Reading a minibinder interface, swap by swap

The target is a bacterial CENP-V/GFA domain-containing protein.

Target sequence: MSTIATCYCGGTRIELPEAPTEATQCTCTWCTKSGGLWAYYDVGGPRILSDTYGAVYSPVSPLHEHHFCTRCGCTTYGVSPDYSLEDTAVPERKKMAINVKILDDYQLMQSLPVNVIDGRNLW

Starting minibinder sequence: GGPDPDDMNDEEAEVELVRLIAETRPLVKRVGSRNAEARELARQFNQIVQHSPHFSSLRGVIRKLREILARLQAIAAQ

Folding the sequences together gives this model.
């Protein structure tokens, strides 16, 4: 069973290795203003089928990528090092956050339990 | 302690972030359940390390981790 996320114009399409089981809502100013709701995967799990009009916004550092579609404006996914691993140097392994609001399956998106995280006070 | 995050370039900030996480994680493991404050600090630490794609400020995370580390060190010394 494939789970697909597609931005409004169709330019970005991402195949997920499995359906998400929860969504994360971050309260930080960027996530509040960009409107994303997130499911996490290791980089290499999701398959980017297309990203024709994709661009990256990296205000934090080049390693912290906020992807979006320049044609329709959809926030699509984020990438960063995976700091949950017990490394002593900047991790080579990366984590992806997929914006579940662009899931093709709207009922799946609506059904996800939401985990709220306190980005407003933590970053 | 340490250099002012506002004086760091992005590379320096990434290195400092990793250093703080590496220093804080053993304290979270050792004392993170000791009392209500320690449990809250551990919760904050875990949210930081698990949700990095959403960081809106690397310098903000560094400042917060320095606070968490200092408080956990104080609890560990009790």
């Amino acid at each position: 069973m494939s789970t697909i996320a597609t931005c409004y114009c169709g330019g970005t399409r991402i195949e997920l290795p499995e359906a998400p089981t929860e969504a994360t809502q971050c309260t930080c100013t960027w996530c509040t203003k960009s409107g994303g709701l997130w499911a996490y995967y290791d980089v290499g799990g999701p398959r980017i089928l297309s990203d024709t009009y994709g661009a990256v916004y990296s205000p934090v550092s080049p390693l912290h990528e906020h992807h979006f579609c320049t044609r329709c404006g959809c926030t699509t996914y984020g990438v960063s090092p995976d700091y949950s691993l017990e490394d002593t140097a900047v991790p080579e392994r990366k984590k992806m956050a997929i914006n579940v609001k662009i899931l093709d399956d709207y009922q799946l998106m609506q059904s996800l339990p939401v985990n709220v995280i306190d980005g407003r006070n933590l970053w | 302690g340490g250099p002012d995050p506002d004086d760091m370039n992005d590379e320096e900030a990434e290195v400092e972030l990793v250093r703080l996480i590496a220093e804080t994680r053993p304290l979270v493991k050792r004392v993170g359940s000791r009392n209500a404050e320690a449990r809250e600090l551990a919760r904050q630490f875990n949210q930081i390390v698990q949700h990095s794609p959403h960081f809106s400020s690397l310098r903000g995370v560094i400042r917060k981790l320095r606070e968490i580390l200092a408080r956990l060190q104080a609890i560990a010394a009790q």

Every structure and every effect on binding described here comes from computation rather than experiment.

Is the binder's I21M mutant a weaker or stronger partner for the target?

Result: Apparently neither, by prediction. In helix 1, methionine rests against target Y83 just as isoleucine does, so either hydrophobic side chain seems to serve. Only improvements are carried forward, and the starting design remains the parent sequence.

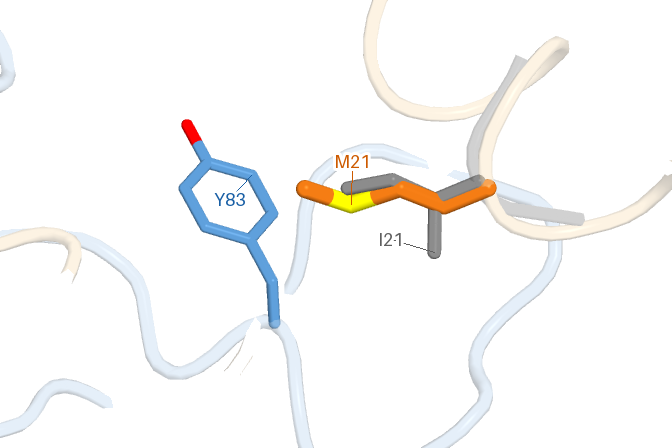
I21M beside target Y83, with the old side chain gray, the new one orange and the target blue. In every panel, a dashed line is a polar contact in that particular model; the text follows the consensus of the predictions, so the two can differ.

For binding, is the R25K and F55L mutant an upgrade or a downgrade?

Result: A predicted downgrade. In helix 1, R25 hydrogen-bonds to the target backbone at Y83 and L85 and touches E86, whereas lysine bonds only to the S84 backbone. In the binder's loop, leucine keeps F55's contacts with target H64 and W123 but misses Y83. Either swap could be responsible.

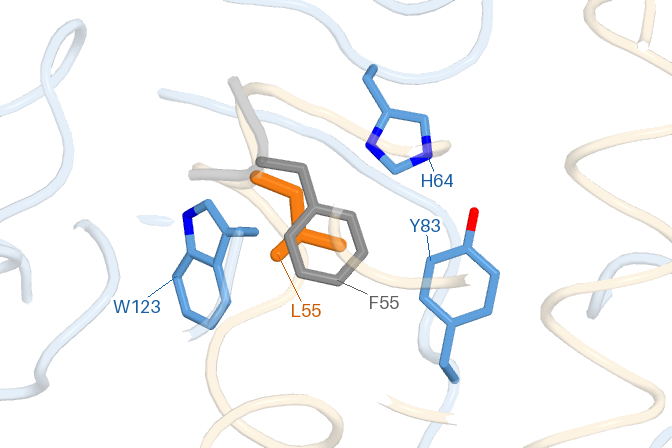
F55L with target H64, Y83 and W123.

Are P53W and F55Q together likely to hurt the interaction?

Result: Yes, they are predicted to hurt it. Tryptophan at loop position 53 leaves target Y40 and K95 and reaches W30, W38, H66 and G78, while glutamine at 55 retains only target W123. Binder S52 also loses its hydrogen bond to target S80. Added bulk and lost aromatic packing are both plausible causes.

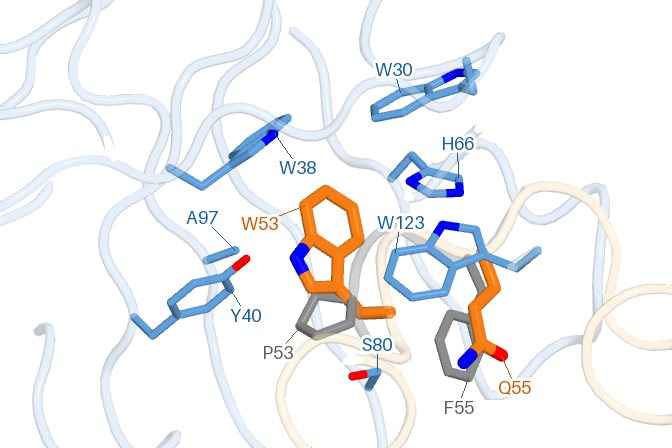
P53W and F55Q with target W30, W38, Y40, H66, S80 and W123.

Do S57P and V61S make a weaker or stronger partner?

Result: Weaker, the prediction suggests. The loop's new proline settles against target W123, but serine in helix 3 only grazes that ring, where valine sits snugly. Losing hydrophobic cover or stiffening the loop might explain the decline.

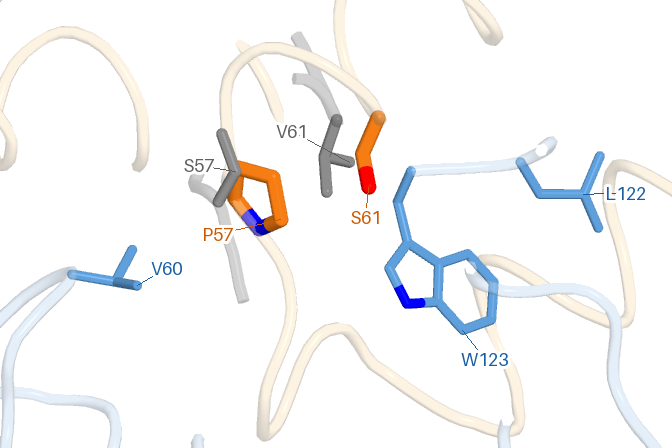
V61S and S57P with target V60, L122 and W123.

Is the S56W and L58Y mutant an upgrade or a downgrade?

Result: A computed downgrade. The loop's tryptophan adds packing against target W30 and W123, and tyrosine in helix 3 hydrogen-bonds to target S61 and H64. Binder E14 loses its bonds to those same residues, so some of the new contacts may merely displace existing ones.

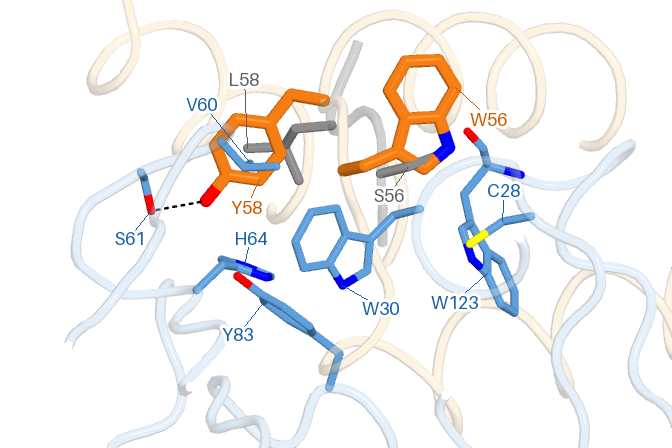
S56W and L58Y with target C28, W30, V60, S61, H64 and W123.

Is H51Q likely to hurt the interaction?

Result: Yes, predicted binding weakens. Glutamine preserves the loop histidine's hydrogen bond to target Y40 and its packing with Y40, I117 and W123. Binder Q47 loses a bond to the target's D118 backbone, but the contacts offer no clear explanation.

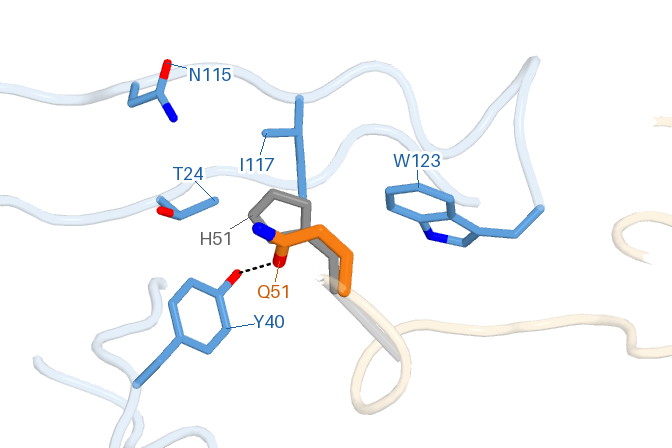
H51Q with target Y40, I117 and W123.

Is the Q47F mutant a weaker or stronger partner?

Result: Weaker, as modelled. From helix 2, glutamine lies against target I117 and L122 and bonds to the D118 backbone. Phenylalanine keeps only L122, which binder I48 stops touching. The rigid ring may fit this patch poorly.

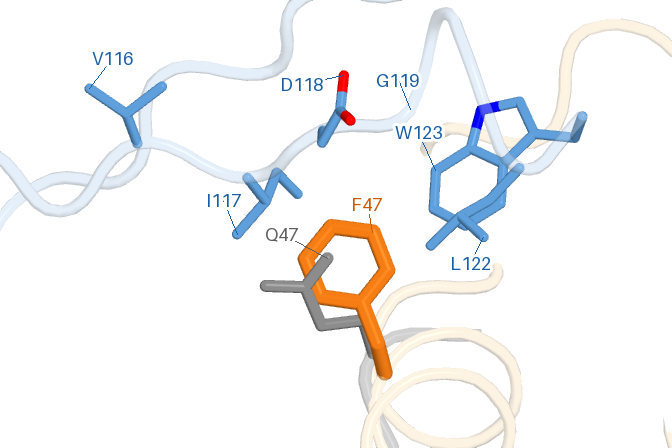
Q47F with target I117, D118, L122 and W123.

Is pairing V18Y with S56W an upgrade or a downgrade?

Result: A downgrade in predicted binding. Tyrosine in helix 1 bonds to the target backbone from D87 to A89 but gives up valine's contact with Y83. The loop's tryptophan meets target W30, Y57 and P59, abandoning C28 and the W123 backbone. Either large ring may unsettle the fit.

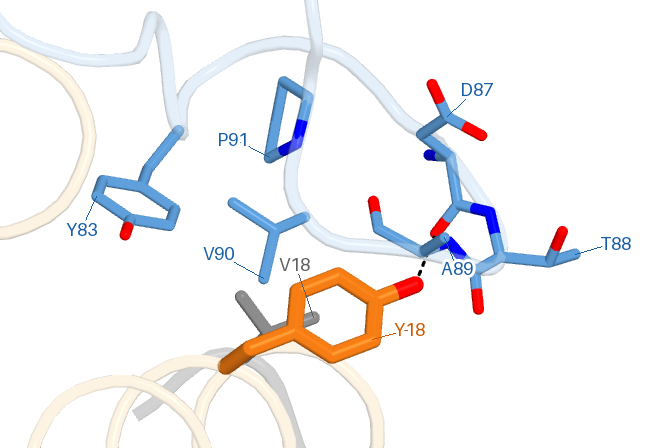
V18Y with target Y83, D87, T88, A89, V90 and P91.

Is Q50K likely to hurt the interaction?

Result: No, predicted binding stays about the same. This helix 2 residue bonds to target K95 through its own backbone, which lysine can do as readily as glutamine.

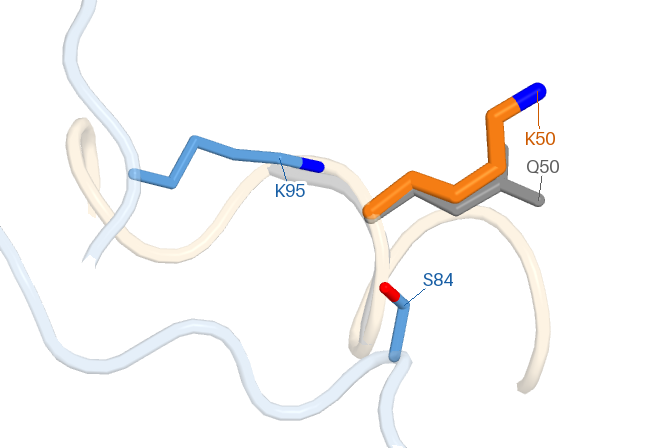
Q50K with target S84 and K95.

Is the S56T mutant a weaker or stronger partner?

Result: Stronger, the prediction suggests. Threonine keeps serine's contact with target C28 and its bond to the W123 backbone, and also reaches W30. Its extra methyl group probably adds packing without sacrificing the hydroxyl. S56T joins the parent sequence.

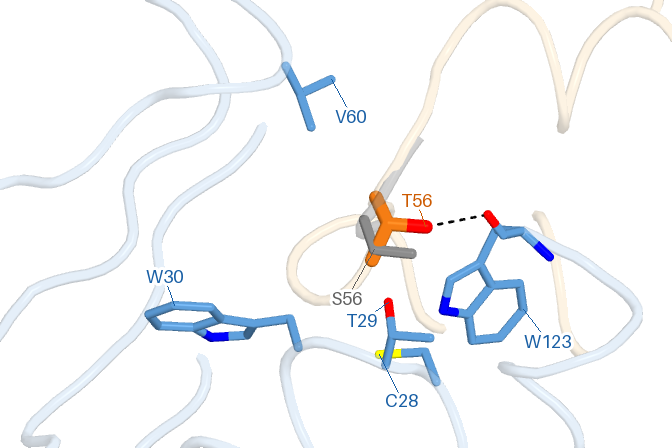
S56T with target C28, W30 and W123.

Is the V49L and S57L mutant an upgrade or a downgrade?

Result: A large predicted downgrade. Leucine at 49, in helix 2, still touches target Y83 and S84 but loses the backbone-to-backbone bond with S84. Leucine at 57 hardly meets the target, and neighboring binder T56 lets go of target C28 and the W123 backbone. The longer side chains may shift the loop.

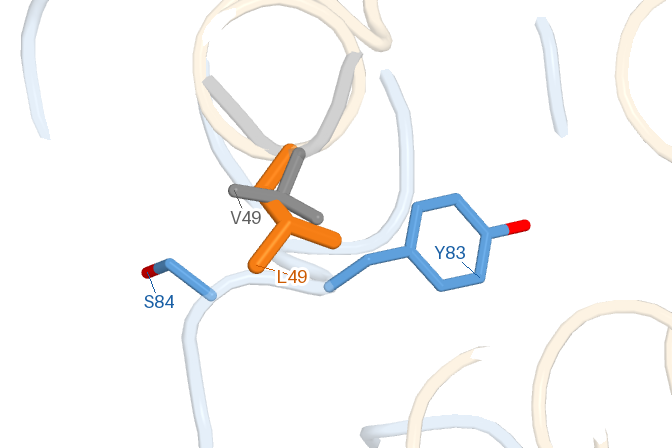
V49L with target Y83 and S84.

Is R25V likely to hurt the interaction?

Result: No, it is expected to stay about the same. Arginine bonds to the target backbone from Y83 to L85 and touches E86, while valine makes no lasting contact. Such polar bonds may gain little over bonds to water, which also cautions against blaming R25K for the earlier decline.

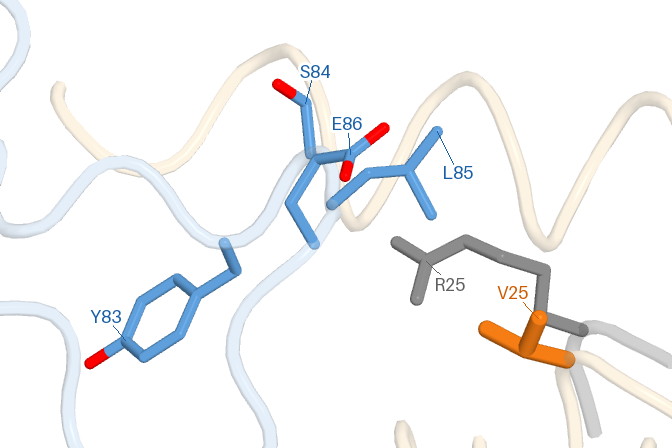
R25V with target Y83, S84, L85 and E86.

Is the P53V mutant a weaker or stronger partner?

Result: Stronger, as computed. Valine keeps target S80 and A97, trades K95 for G78 and V79, and bonds to S80 through its backbone. Unlike proline, it has a backbone NH to donate, and its compact shape may suit this strand surface better than tryptophan's. P53V joins S56T in the parent sequence.

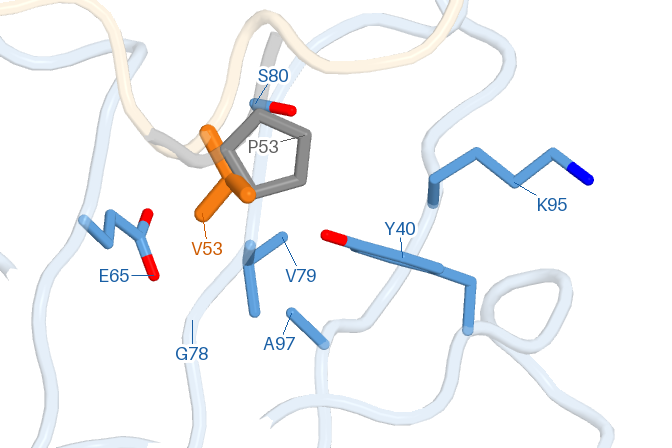
P53V with target G78, V79, S80, K95 and A97.

Is Q47I an upgrade or a downgrade?

Result: Neither; the prediction is a sideways move. Isoleucine covers target I117, L122 and W123 as glutamine does, without the bond to D118. Set beside Q47F, which loses I117, this suggests that fit matters more here than the hydrogen bond.

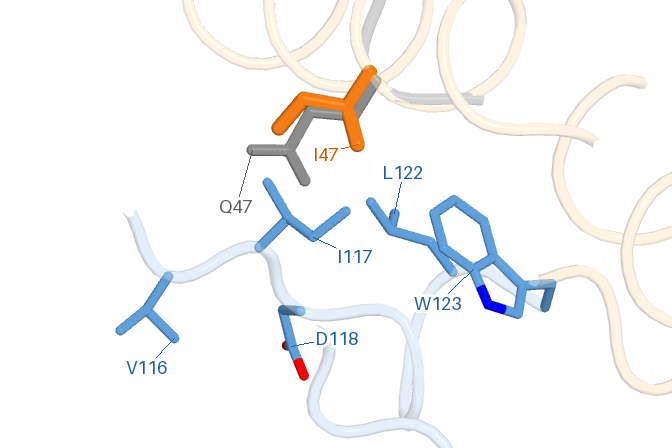
Q47I with target I117, D118, L122 and W123.

Are Q50I and T56S together likely to hurt the interaction?

Result: Yes, predicted binding falls sharply. Position 50 goes from grazing target S84 to bonding with K95 through its backbone. Serine at 56 keeps a bond to target W123 but loses the backbone-to-backbone pairing there and the contact with C28. Undoing the helpful S56T probably contributes, although Q50I may share the blame.

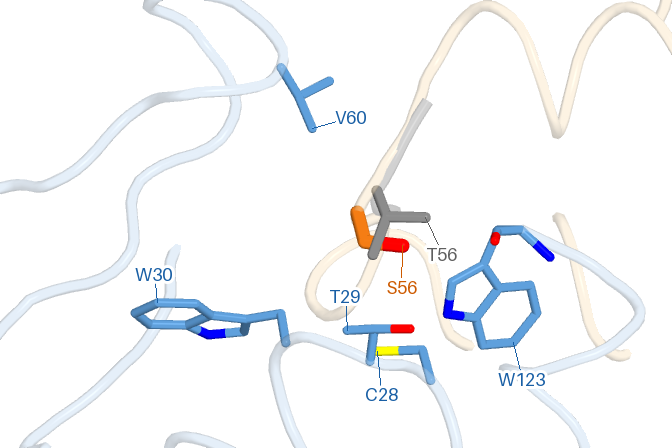
T56S with target C28, W30 and W123.

Is the L58E mutant a weaker or stronger partner?

Result: Weaker, by prediction. Leucine lies against target V60 and H64. Glutamate keeps V60 and hydrogen-bonds to H64, while binder E14 loses its bonds to target S61 and H64. As with L58Y, a polar side chain here seems to compete for E14's partners.

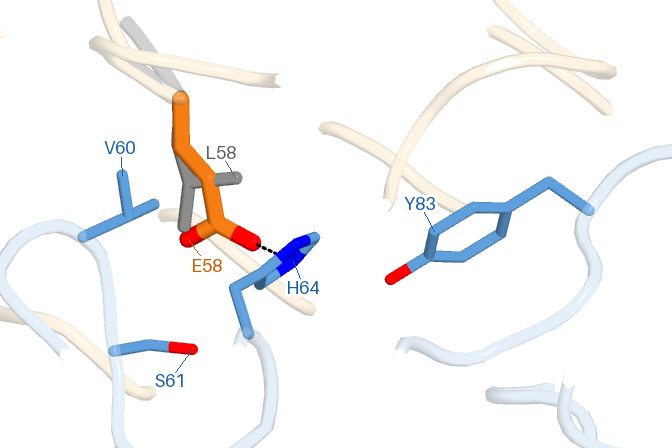
L58E with target V60, S61, H64 and Y83.

Is the V49A and S52P mutant an upgrade or a downgrade?

Result: A predicted upgrade. Alanine sheds valine's packing but preserves the backbone bond with target S84. Proline replaces serine's hydrogen bonds to target S80 and P81 with packing against S80, keeping the contacts with Y83 and H64. It may steady the loop, though neither swap is tested alone. Both enter the parent sequence.

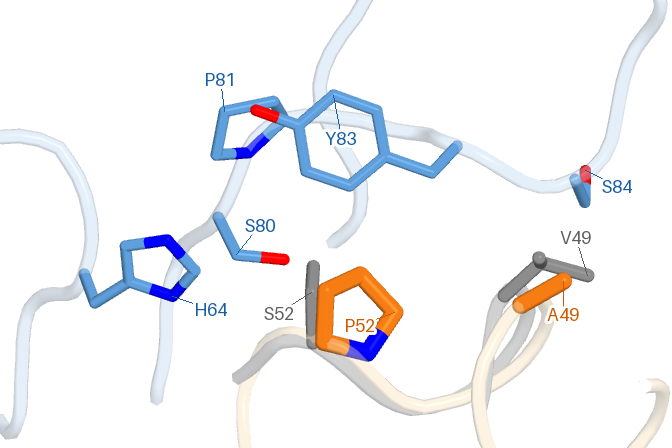
S52P and V49A with target H64, S80, P81, Y83 and S84.

Is K29Y likely to hurt the interaction?

Result: No, modelled binding is about unchanged. In helix 1, lysine's salt bridge with target E86 becomes a hydrogen bond from tyrosine, so the positive charge seems dispensable.

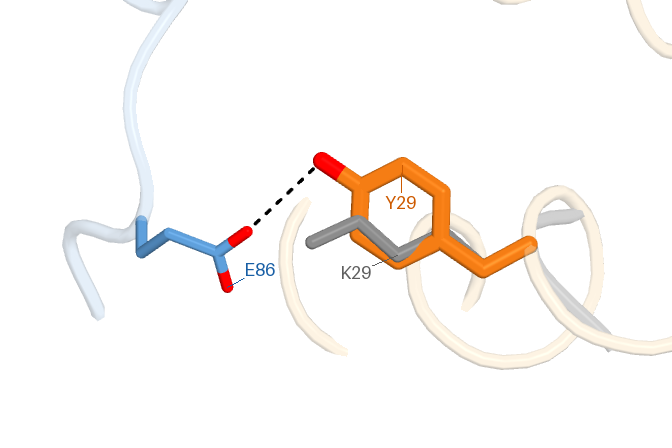
K29Y with target E86.

Is the H54R mutant a weaker or stronger partner?

Result: Far weaker, as predicted. The loop's histidine nestles among target C26, C31, W38, Y40 and W123, bonding to Y40 and, through its backbone, to W123. Arginine keeps only W38 and turns toward target H64, H66, G78 and V79. The long, charged side chain probably cannot fit a pocket suited to a small ring.

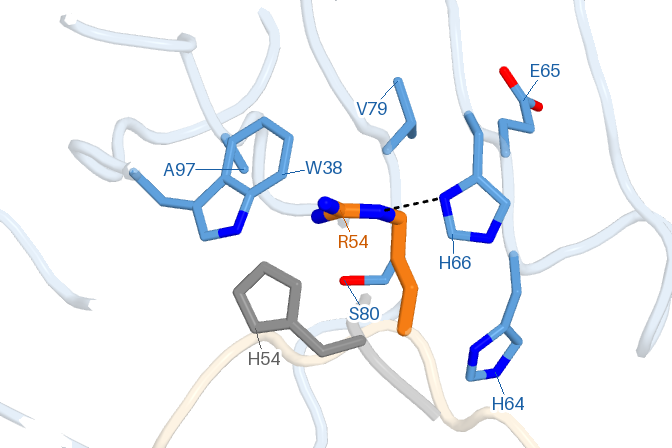
H54R with target W38, H64, H66 and V79.

The best design carries V49A, S52P, P53V and S56T. It is predicted to bind far better than the starting design, and its interface is modelled with confidence.

Final sequence: GGPDPDDMNDEEAEVELVRLIAETRPLVKRVGSRNAEARELARQFNQIAQHPVHFTSLRGVIRKLREILARLQAIAAQ

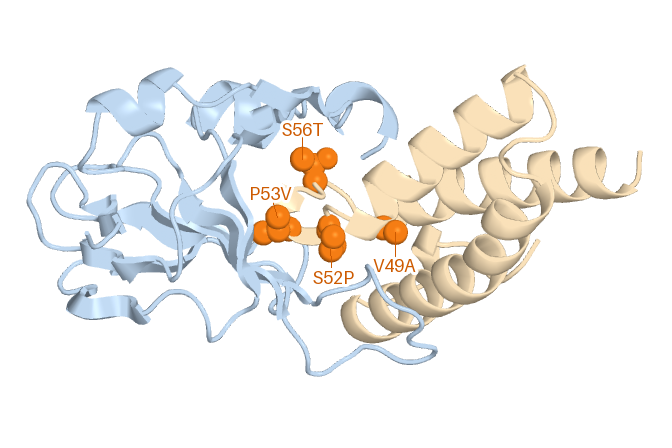
The final complex, with the target pale blue, the binder pale orange and the changed side chains as orange spheres.

The predictions favor a closely fitted binder loop from position 51 to 56. That means histidine at 51 and 54 beside target Y40 and W123, a compact valine at 53 against the target strand around S80, and threonine at 56 to reach target C28 and the W123 backbone. Proline at 52 and alanine at 49 are favored as a pair.

Around the loop, they favor keeping binder E14 bonded to target S61 and H64, with a nonpolar leucine at 58. Binder F55 and V61 against target W123, and binder V18 against target Y83, also look worth keeping, although that evidence comes from paired swaps. Binder position 47 accepts glutamine or isoleucine, and positions 21, 25, 29 and 50 each tolerate the single swap tried.

The predictions argue against arginine at 54, phenylalanine at 47 and polar side chains at 58 that compete with E14. Less certainly, they argue against large rings at 18, 53 and 56, and leucines at 49 and 57. On this target, modest swaps that preserve the loop's backbone hydrogen bonds tend to fare better than bulky ones that reach new partners at the expense of existing ones.